Reading the interface of a minibinder and an NTF2 domain

The surface this binder covers is mostly helical, bordered by a strand and several loops, and it mixes greasy side chains with charged ones. It belongs to a nuclear transport factor 2 (NTF2) domain-containing protein from Helotiales. Every structure and outcome here is computed, and none has been tested by experiment.

Target sequence: MGVPKDTTRNATEAFVLEFHATADSLTTDGLEKFYGKNAILRFGNEEEVKGVDGIRKFFEGVFPLLKSMKHELVDVDRIGNKIYQSVFITYVVKDDPEEREIKIPVLGKMFLIQDGEEEGKMSRFEVFANPSEVFARIEDVLNMA

Starting binder, a 63-residue minibinder: RRFSLMRIAYFLSEQGFTDEERLELLREVVREFYGSGSDDEEAIRFARRLVREARRRRRRRAR

In silico complex, binder last:
């Protein structure tokens, strides 16, 4: 009896769900579990962020602006060293008096490190998303005060 | 062109303040430039001034 054909998919989905749960906590603790030391983040059309320490600071700039963030995984595929994940992310902006839910479709592309001490961590994470509605609401809310 | 709130927030995250301090500084930037045509360079220049002032206040309280 051979190994079940979808074992890699189950492991891939578990990794992605754990990554999402860590992000949904709105903390930057534990980034090194997922990002290699020299990982590169490209979020939307923003300038590339280099290194896990830089990536931490990028999210430290964003997470405090949010009351909540919730990933809903729609689909995940692994092809070689790459993971493609289709998700919806629902945001609520911190201190928004309406607690408006903003739901954004997002595609994420993870590039996995293939060997060595960091095997299985990301060398690169590309996020294809238009976050403009979220950031426009953040600006509006900040101006309310 | 309007300034990028994401870029300003990232700049502030590099400055070694607590989340509360960064949020307060970001509010000051937004309050100054909300609805204006200011670009990133204007907003960052203002934010750098705010950072310098915040550091001076912190040093006075710590002595």
């Amino acid at each position: 009896m051979g190994v079940p054909k979808d074992t890699t998919r189950n492991a891939t989905e578990a990794f992605v769900l754990e990554f999402h749960a860590t992000a949904d906590s709105l903390t930057t603790d534990g980034l090194e579990k997922f990002y290699g030391k020299n990982a590169i983040l490209r979020f939307g059309n923003e300038e590339e962020v280099k290194g896990v320490d830089g990536i931490r600071k990028f999210f430290e700039g964003v997470f405090p602006l949010l009351k909540s963030m919730k990933h809903e995984l729609v689909d995940v595929d692994r092809i070689g060293n790459k993971i493609y994940q289709s998700v919806f992310i629902t945001y609520v902006v911190k201190d928004d008096p309406e607690e408006r839910e903003i739901k954004i479709p997002v595609l994420g592309k993870m590039f996995l490190i293939q060997d060595g001490e960091e095997e299985g961590k990301m060398s690169r994470f590309e996020v294809f998303a238009n976050p403009s509605e979220v950031f426009a609401r953040i600006e509006d809310v900040l101006n309310m005060a | 062109r309007r300034f990028s709130l994401m870029r300003i927030a990232y700049f502030l995250s590099e400055q070694g303040f607590t989340d509360e301090e960064r949020l307060e500084l970001l509010r000051e930037v937004v309050r100054e430039f909300y609805g204006s045509g200011s670009d990133d360079e204007e907003a960052i220049r203002f934010a750098r001034r705010l950072v310098r002032e915040a550091r001076r206040r912190r040093r006075r309280r710590a002595r």

Residues discussed below are the binder's if numbered 34 or lower, and the target's otherwise. The binder's first helix lies across F58 and F135, and its second passes P64, L65 and L142. Each candidate is built on the reference, the best design so far, and compared with it.

1. Q: Is L23R a neutral change for predicted binding? A: No, it is predicted to be beneficial. In the second helix, L23 only grazes the target's L65, K94 and L142. Arginine rests against L142 and forms a salt bridge with D95, while nearby R27 gains a hydrogen bond to the L142 backbone. A long side chain with a charged tip seems to suit this boundary between greasy and polar surface. This candidate becomes the reference.

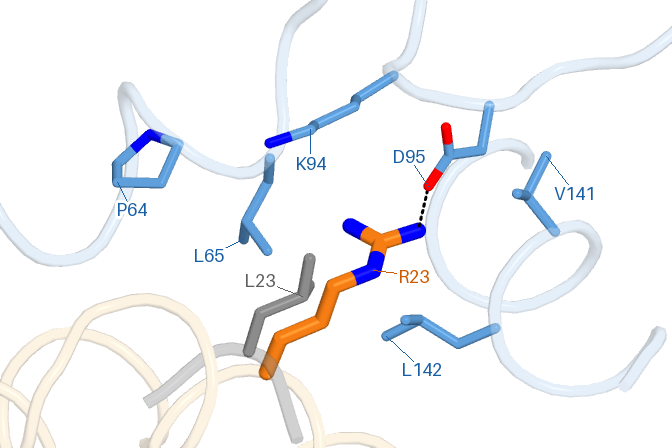
L23R near target K94, D95 and L142, with the old side chain gray, the new one orange and target residues blue. Here and below, any dashes link polar atoms that lie close in one sampled model; the text goes by what most predictions agree on, which may be fewer bonds.

2. Q: What is the predicted consequence of Y10F+Y34K for target engagement? A: Probably stronger engagement. In the first helix, F10 keeps tyrosine's contacts with V49, K57 and F58, so the hydroxyl looks dispensable. In the loop after the second helix, K34 touches N143 but gives up tyrosine's contact with E139 and hydrogen bond to D140. Lysine may suit those acidic neighbors, but neither mutation can be credited alone. Both join the reference.

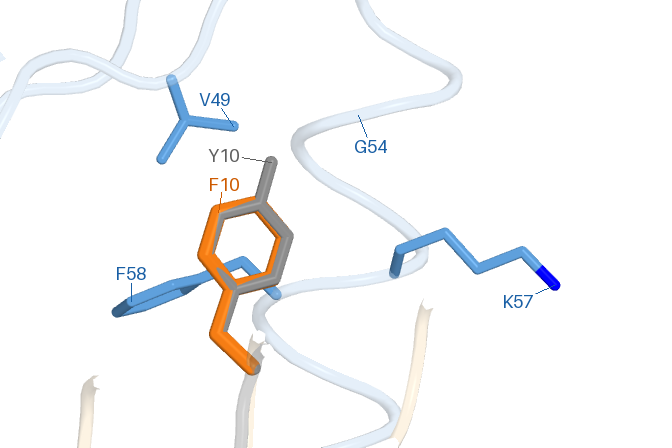
Y10F beside target V49, K57 and F58.

3. Q: Which direction does predicted binding move with R1Q+S13A? A: Nowhere; it stays about flat. At the chain's tip, R1 has no steady partner, and glutamine merely brushes E139. In the first helix, alanine trades the hydrogen bond from S13 to the K57 backbone for contact with E60, which may be an even exchange. The reference stands.

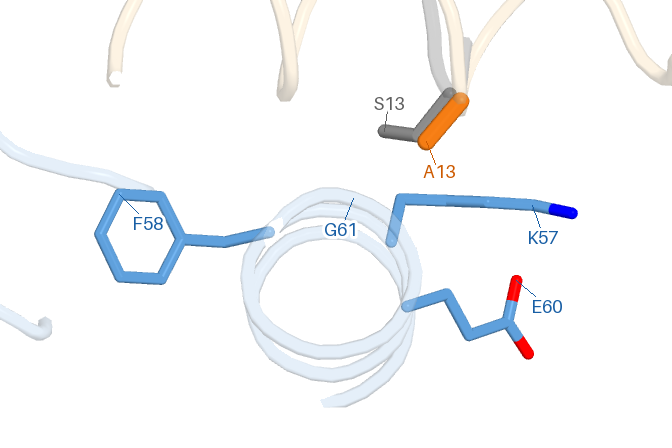
S13A beside target K57, E60 and G61.

4. Q: Were the binder to carry L5F+R27F, how would it fare in the model? A: Likely far worse than the reference. In the first helix, F5 meets F135, I138 and E139, as leucine does. F27 still touches L142 but loses arginine's backbone hydrogen bond. Elsewhere, M6 leaves P131, L26 leaves L142, and the salt bridge from R7 to E46 breaks. The rigid rings may shift how the helices sit, though their effects cannot be separated.

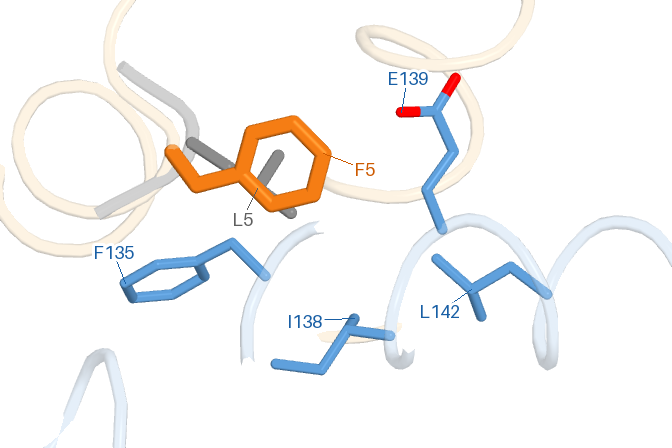
L5F against target F135, I138 and E139.

5. Q: Is the E14A variant expected to bind better or worse? A: Worse than the reference. Glutamate and alanine both make only glancing contact with K57 from the first helix, and distant R27 stops resting against L142. The contacts explain little here; losing a loose attraction to K57 is one possibility.

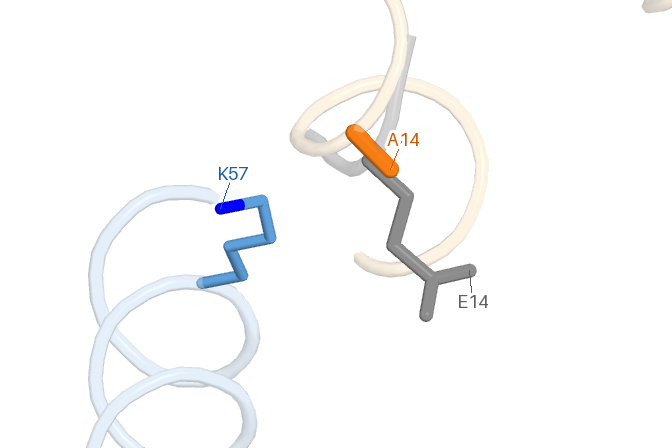
E14A near target K57.

6. Q: Is R7K neutral as far as predicted binding goes? A: Yes, about neutral. From the first helix, arginine forms a salt bridge with E46, and lysine forms one with E47 instead. This acidic target loop appears to accept either positive side chain. The reference keeps R7.

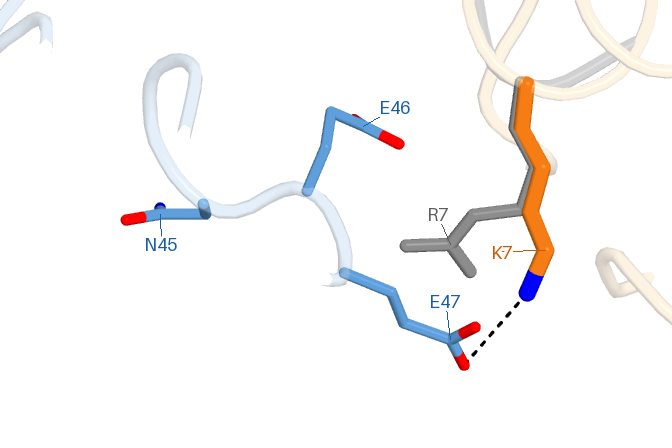
R7K beside target E46 and E47.

7. Q: What does the model predict for target engagement with L5N? A: Probably much weaker engagement. Leucine nestles against F135, I138 and E139. Asparagine keeps F135 and hydrogen-bonds to E139 but loses I138, and the bridge from R7 to E46 also goes. The new hydrogen bond seems poor compensation for putting a polar amide on a greasy patch.

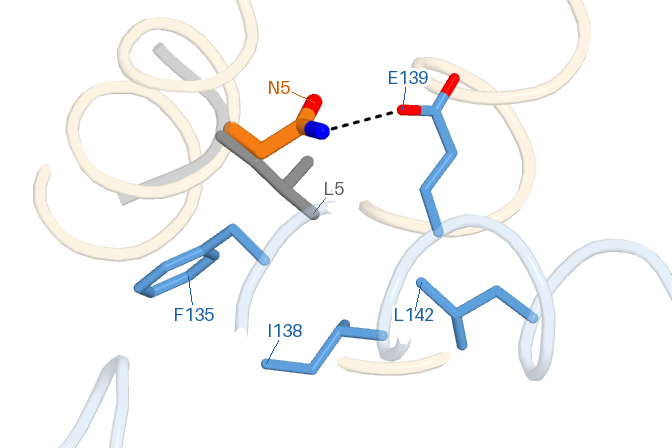
L5N against target F135, I138 and E139.

8. Q: Which way does computed binding move with E14W+V30T? A: Downward. Tryptophan lies against G54 and K57, where glutamate hardly reaches the target. In the second helix, threonine keeps valine's contact with E139 and adds a hydrogen bond to N143. Against these gains, R7 loses its bridge to E46. The cost could come from the lost charge and added bulk at 14, the polarity at 30, or both.

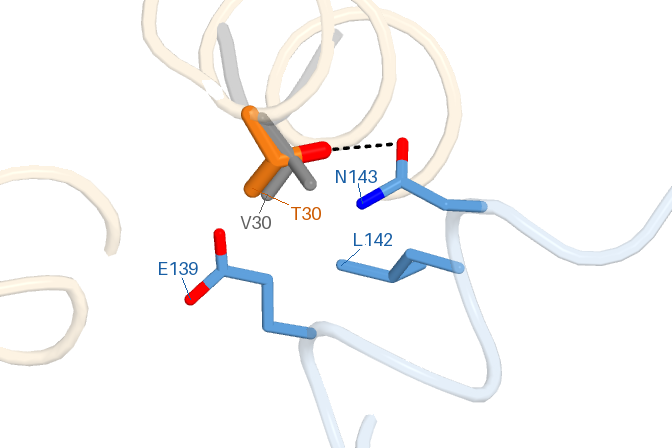
V30T beside target E139, L142 and N143.

9. Q: If the binder carried R27S, how would its predicted binding compare? A: Likely on par with the reference. Arginine leans on L142 from the second helix and hydrogen-bonds to its backbone, whereas serine only skims it. Those contacts apparently add little, which hints that the lost hydrogen bond is not what hurts L5F+R27F. R27 stays.

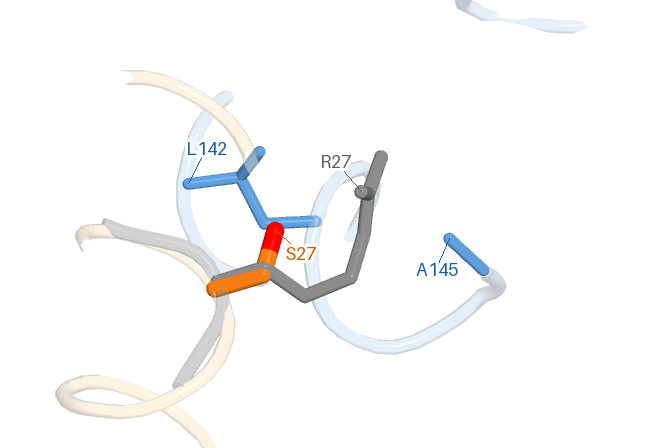
R27S near target L142 and A145.

10. Q: Would the V30A variant be predicted to bind better or worse? A: Worse than the reference. Valine presses against E139, while the shorter alanine scarcely reaches E139, L142 or N143. At the other end of the interface, M6 loses P131 and R7 loses E46. Valine's bulk may help seat the binder as a whole.

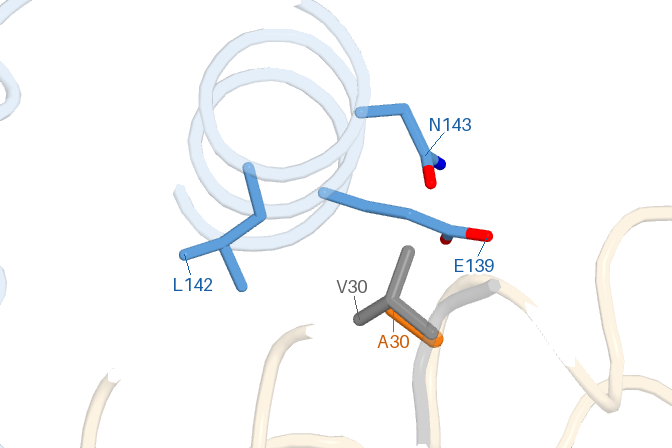
V30A beside target E139, L142 and N143.

11. Q: Is E14Q+D19A a neutral change in the model? A: Yes, predicted binding is about the same. Glutamine grazes K57 as glutamate does, and alanine in the second helix keeps aspartate's contact with P64. K34 gains a salt bridge with D140. Unless the effects cancel, neither negative charge is essential, which weakens the charge explanation for E14A. Neither mutation is kept.

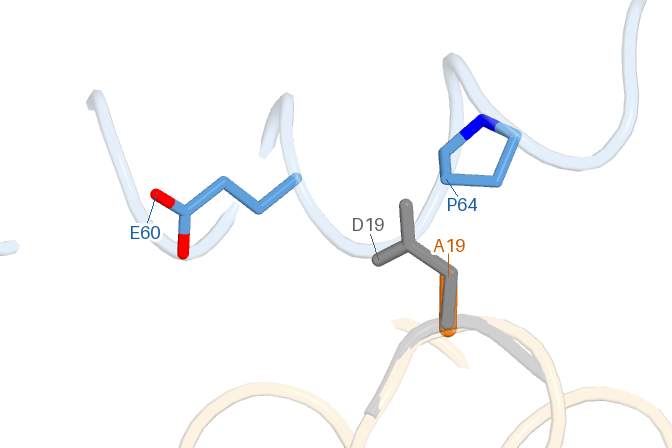
D19A near target E60 and P64.

12. Q: What should E14D do to target engagement, by prediction? A: Probably weaken it. Aspartate turns a faint contact with K57 into a salt bridge, and K34 pairs with D140, so the contacts do not explain the decline. Position 14 may prefer the length and shape shared by glutamate and glutamine. Aspartate is also a poorer helix former, although that cannot account for alanine.

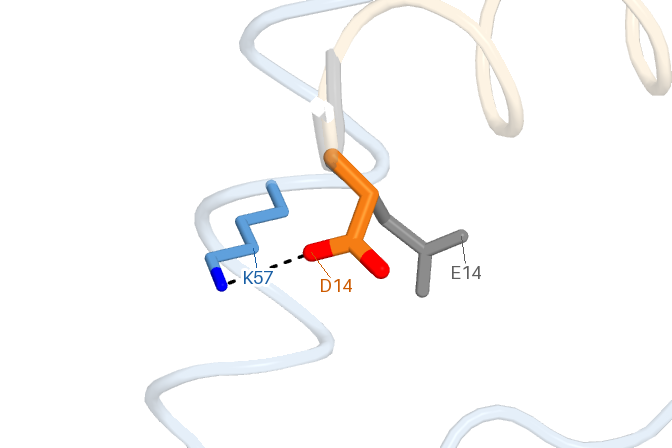
E14D near target K57.

13. Q: Where does predicted binding go with L5I+M6K? A: Downward. Isoleucine keeps F135 and E139 but misses I138. Next to it, M6 sits among F43, E46, F58, P131 and F135. Lysine retains F58 and F135 and forms a salt bridge with E46, but loses F43 and P131, while S4 and R7 lose their own bonds to E46. Both mutations thin the hydrophobic contact, so either may be responsible.

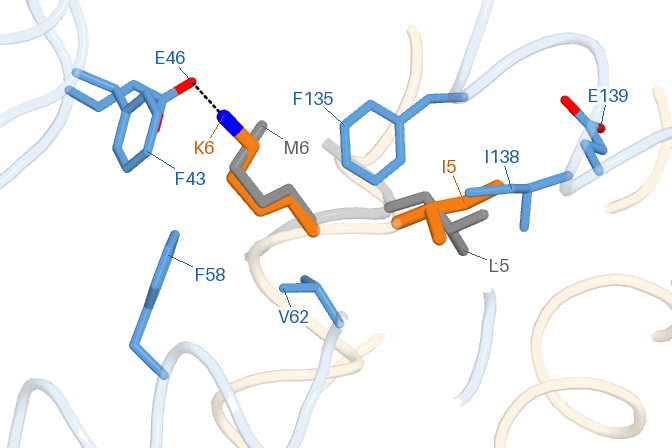
M6K and L5I among target F43, E46, F58, F135 and I138.

14. Q: With S4A+M6E, how is the binder expected to fare? A: Likely far worse than the reference. Just before the first helix, alanine removes the hydrogen bond from S4 to E46. Glutamate at 6 loses F43, F58 and P131 and brings a negative charge close to E46, which also loses R7. Repulsion and an underfilled aromatic pocket are plausible causes, though the share due to S4A is unknown.

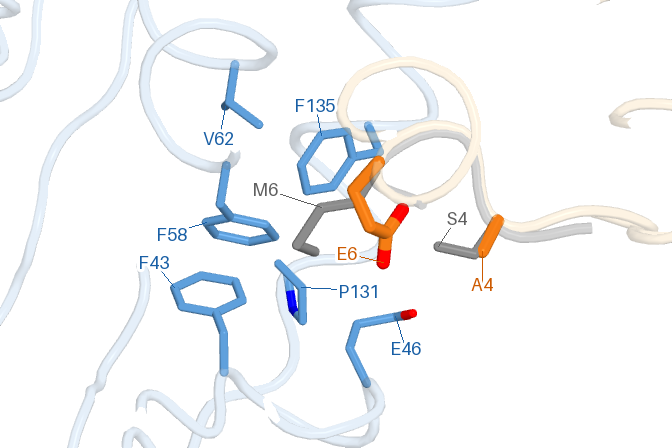
M6E and S4A near target F43, E46, F58 and F135.

15. Q: Would D19V+L26F give better or worse modelled binding? A: Worse than the reference. Valine still touches P64, and phenylalanine meets L65 and L142 from the second helix, as leucine does. However, L5 loses I138 and E139, and R7 loses E46. Since position 19 appears to tolerate alanine, the larger ring at 26 is the likelier cause, but it is not tried alone.

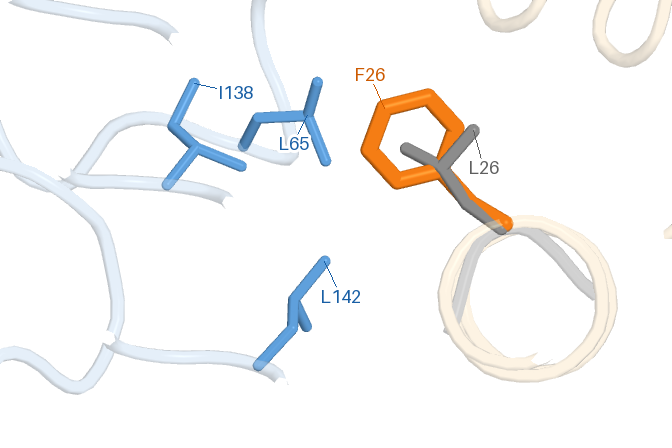
L26F against target L65, I138 and L142.

16. Q: Is R7Q+R23V neutral for predicted binding? A: No, it is predicted to be detrimental. Glutamine only brushes E46 and E47, and valine makes slight contact with P64, L65 and L142. The salt bridges to E46 and D95 are both gone. This fits the earlier benefit of R23, although the loss cannot be divided between the mutations.

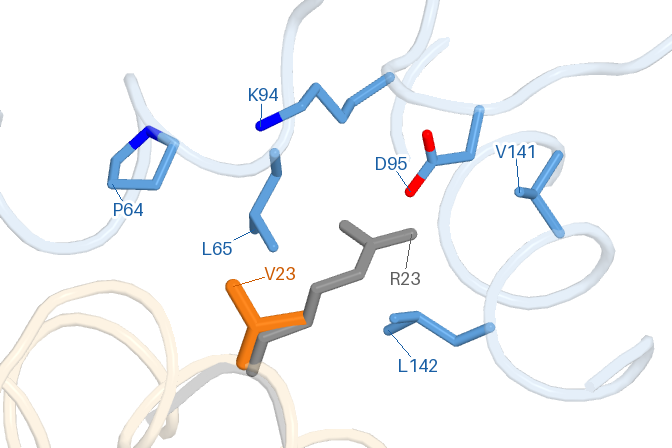
R23V near target L65, D95 and L142.

17. Q: What consequence is predicted for target engagement with L26T? A: Probably weaker engagement. Leucine spans L65 and L142, but threonine reaches only L142. L5 also loses E139, while R23 gains a hydrogen bond to the K94 backbone. Threonine seems too short and polar to cover this greasy stretch, and the reference is unchanged.

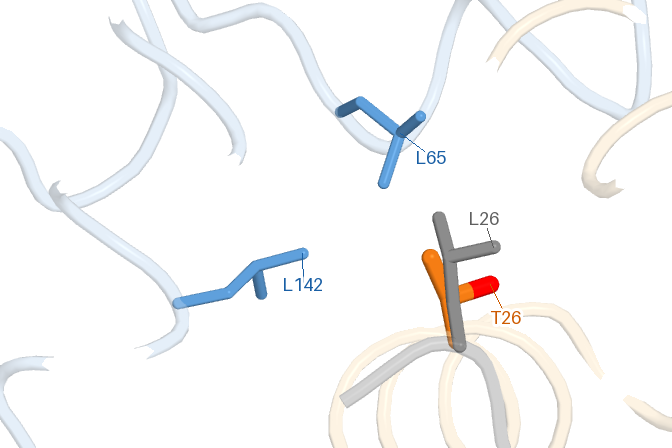
L26T beside target L65 and L142.

The best design overall carries Y10F+L23R+Y34K, from candidates 1 and 2. It is predicted to bind far better than the starting binder, and its modelled interface is confident.

Final sequence: RRFSLMRIAFFLSEQGFTDEERRELLREVVREFKGSGSDDEEAIRFARRLVREARRRRRRRAR

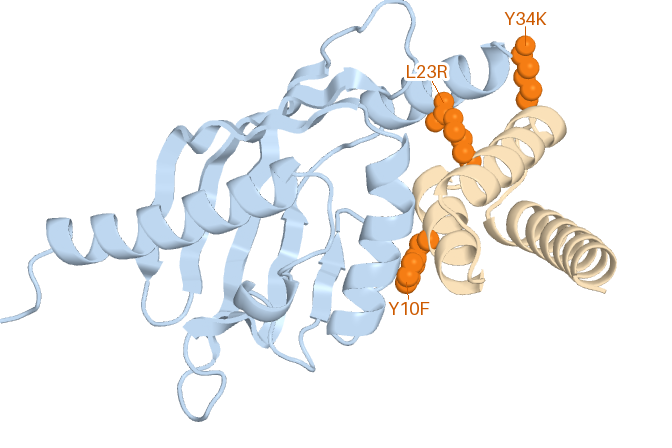
The final complex, with the target pale blue, the binder pale orange and the side chains that differ from the start as orange spheres.

For this target, the predictions favor a hydrophobic center of well-matched size. That means leucine at binder position 5 against F135 and I138, methionine at 6 among F43, F58 and F135, an aromatic ring at 10 beside V49 and F58, leucine at 26 across L65 and L142, and valine at 30 against E139.

Around that center, they favor positive charges facing the target's acids: arginine at 23 for D95, and arginine or lysine at 7 for E46 or E47. Lysine at 34 is favored together with F10. Position 14 does best with glutamate or glutamine, for unclear reasons, while 1, 13, 19 and 27 appear to accept smaller side chains.

The predictions discourage polar or charged residues in the center, especially asparagine at 5 and probably an acid at 6 beside E46. They also discourage shrinking 26 or 30, and every candidate with a new aromatic ring at 5, 14, 26 or 27 fares worse, though always alongside another mutation. A new hydrogen bond or salt bridge is no guarantee of better predicted binding, particularly when it comes at the expense of hydrophobic fit.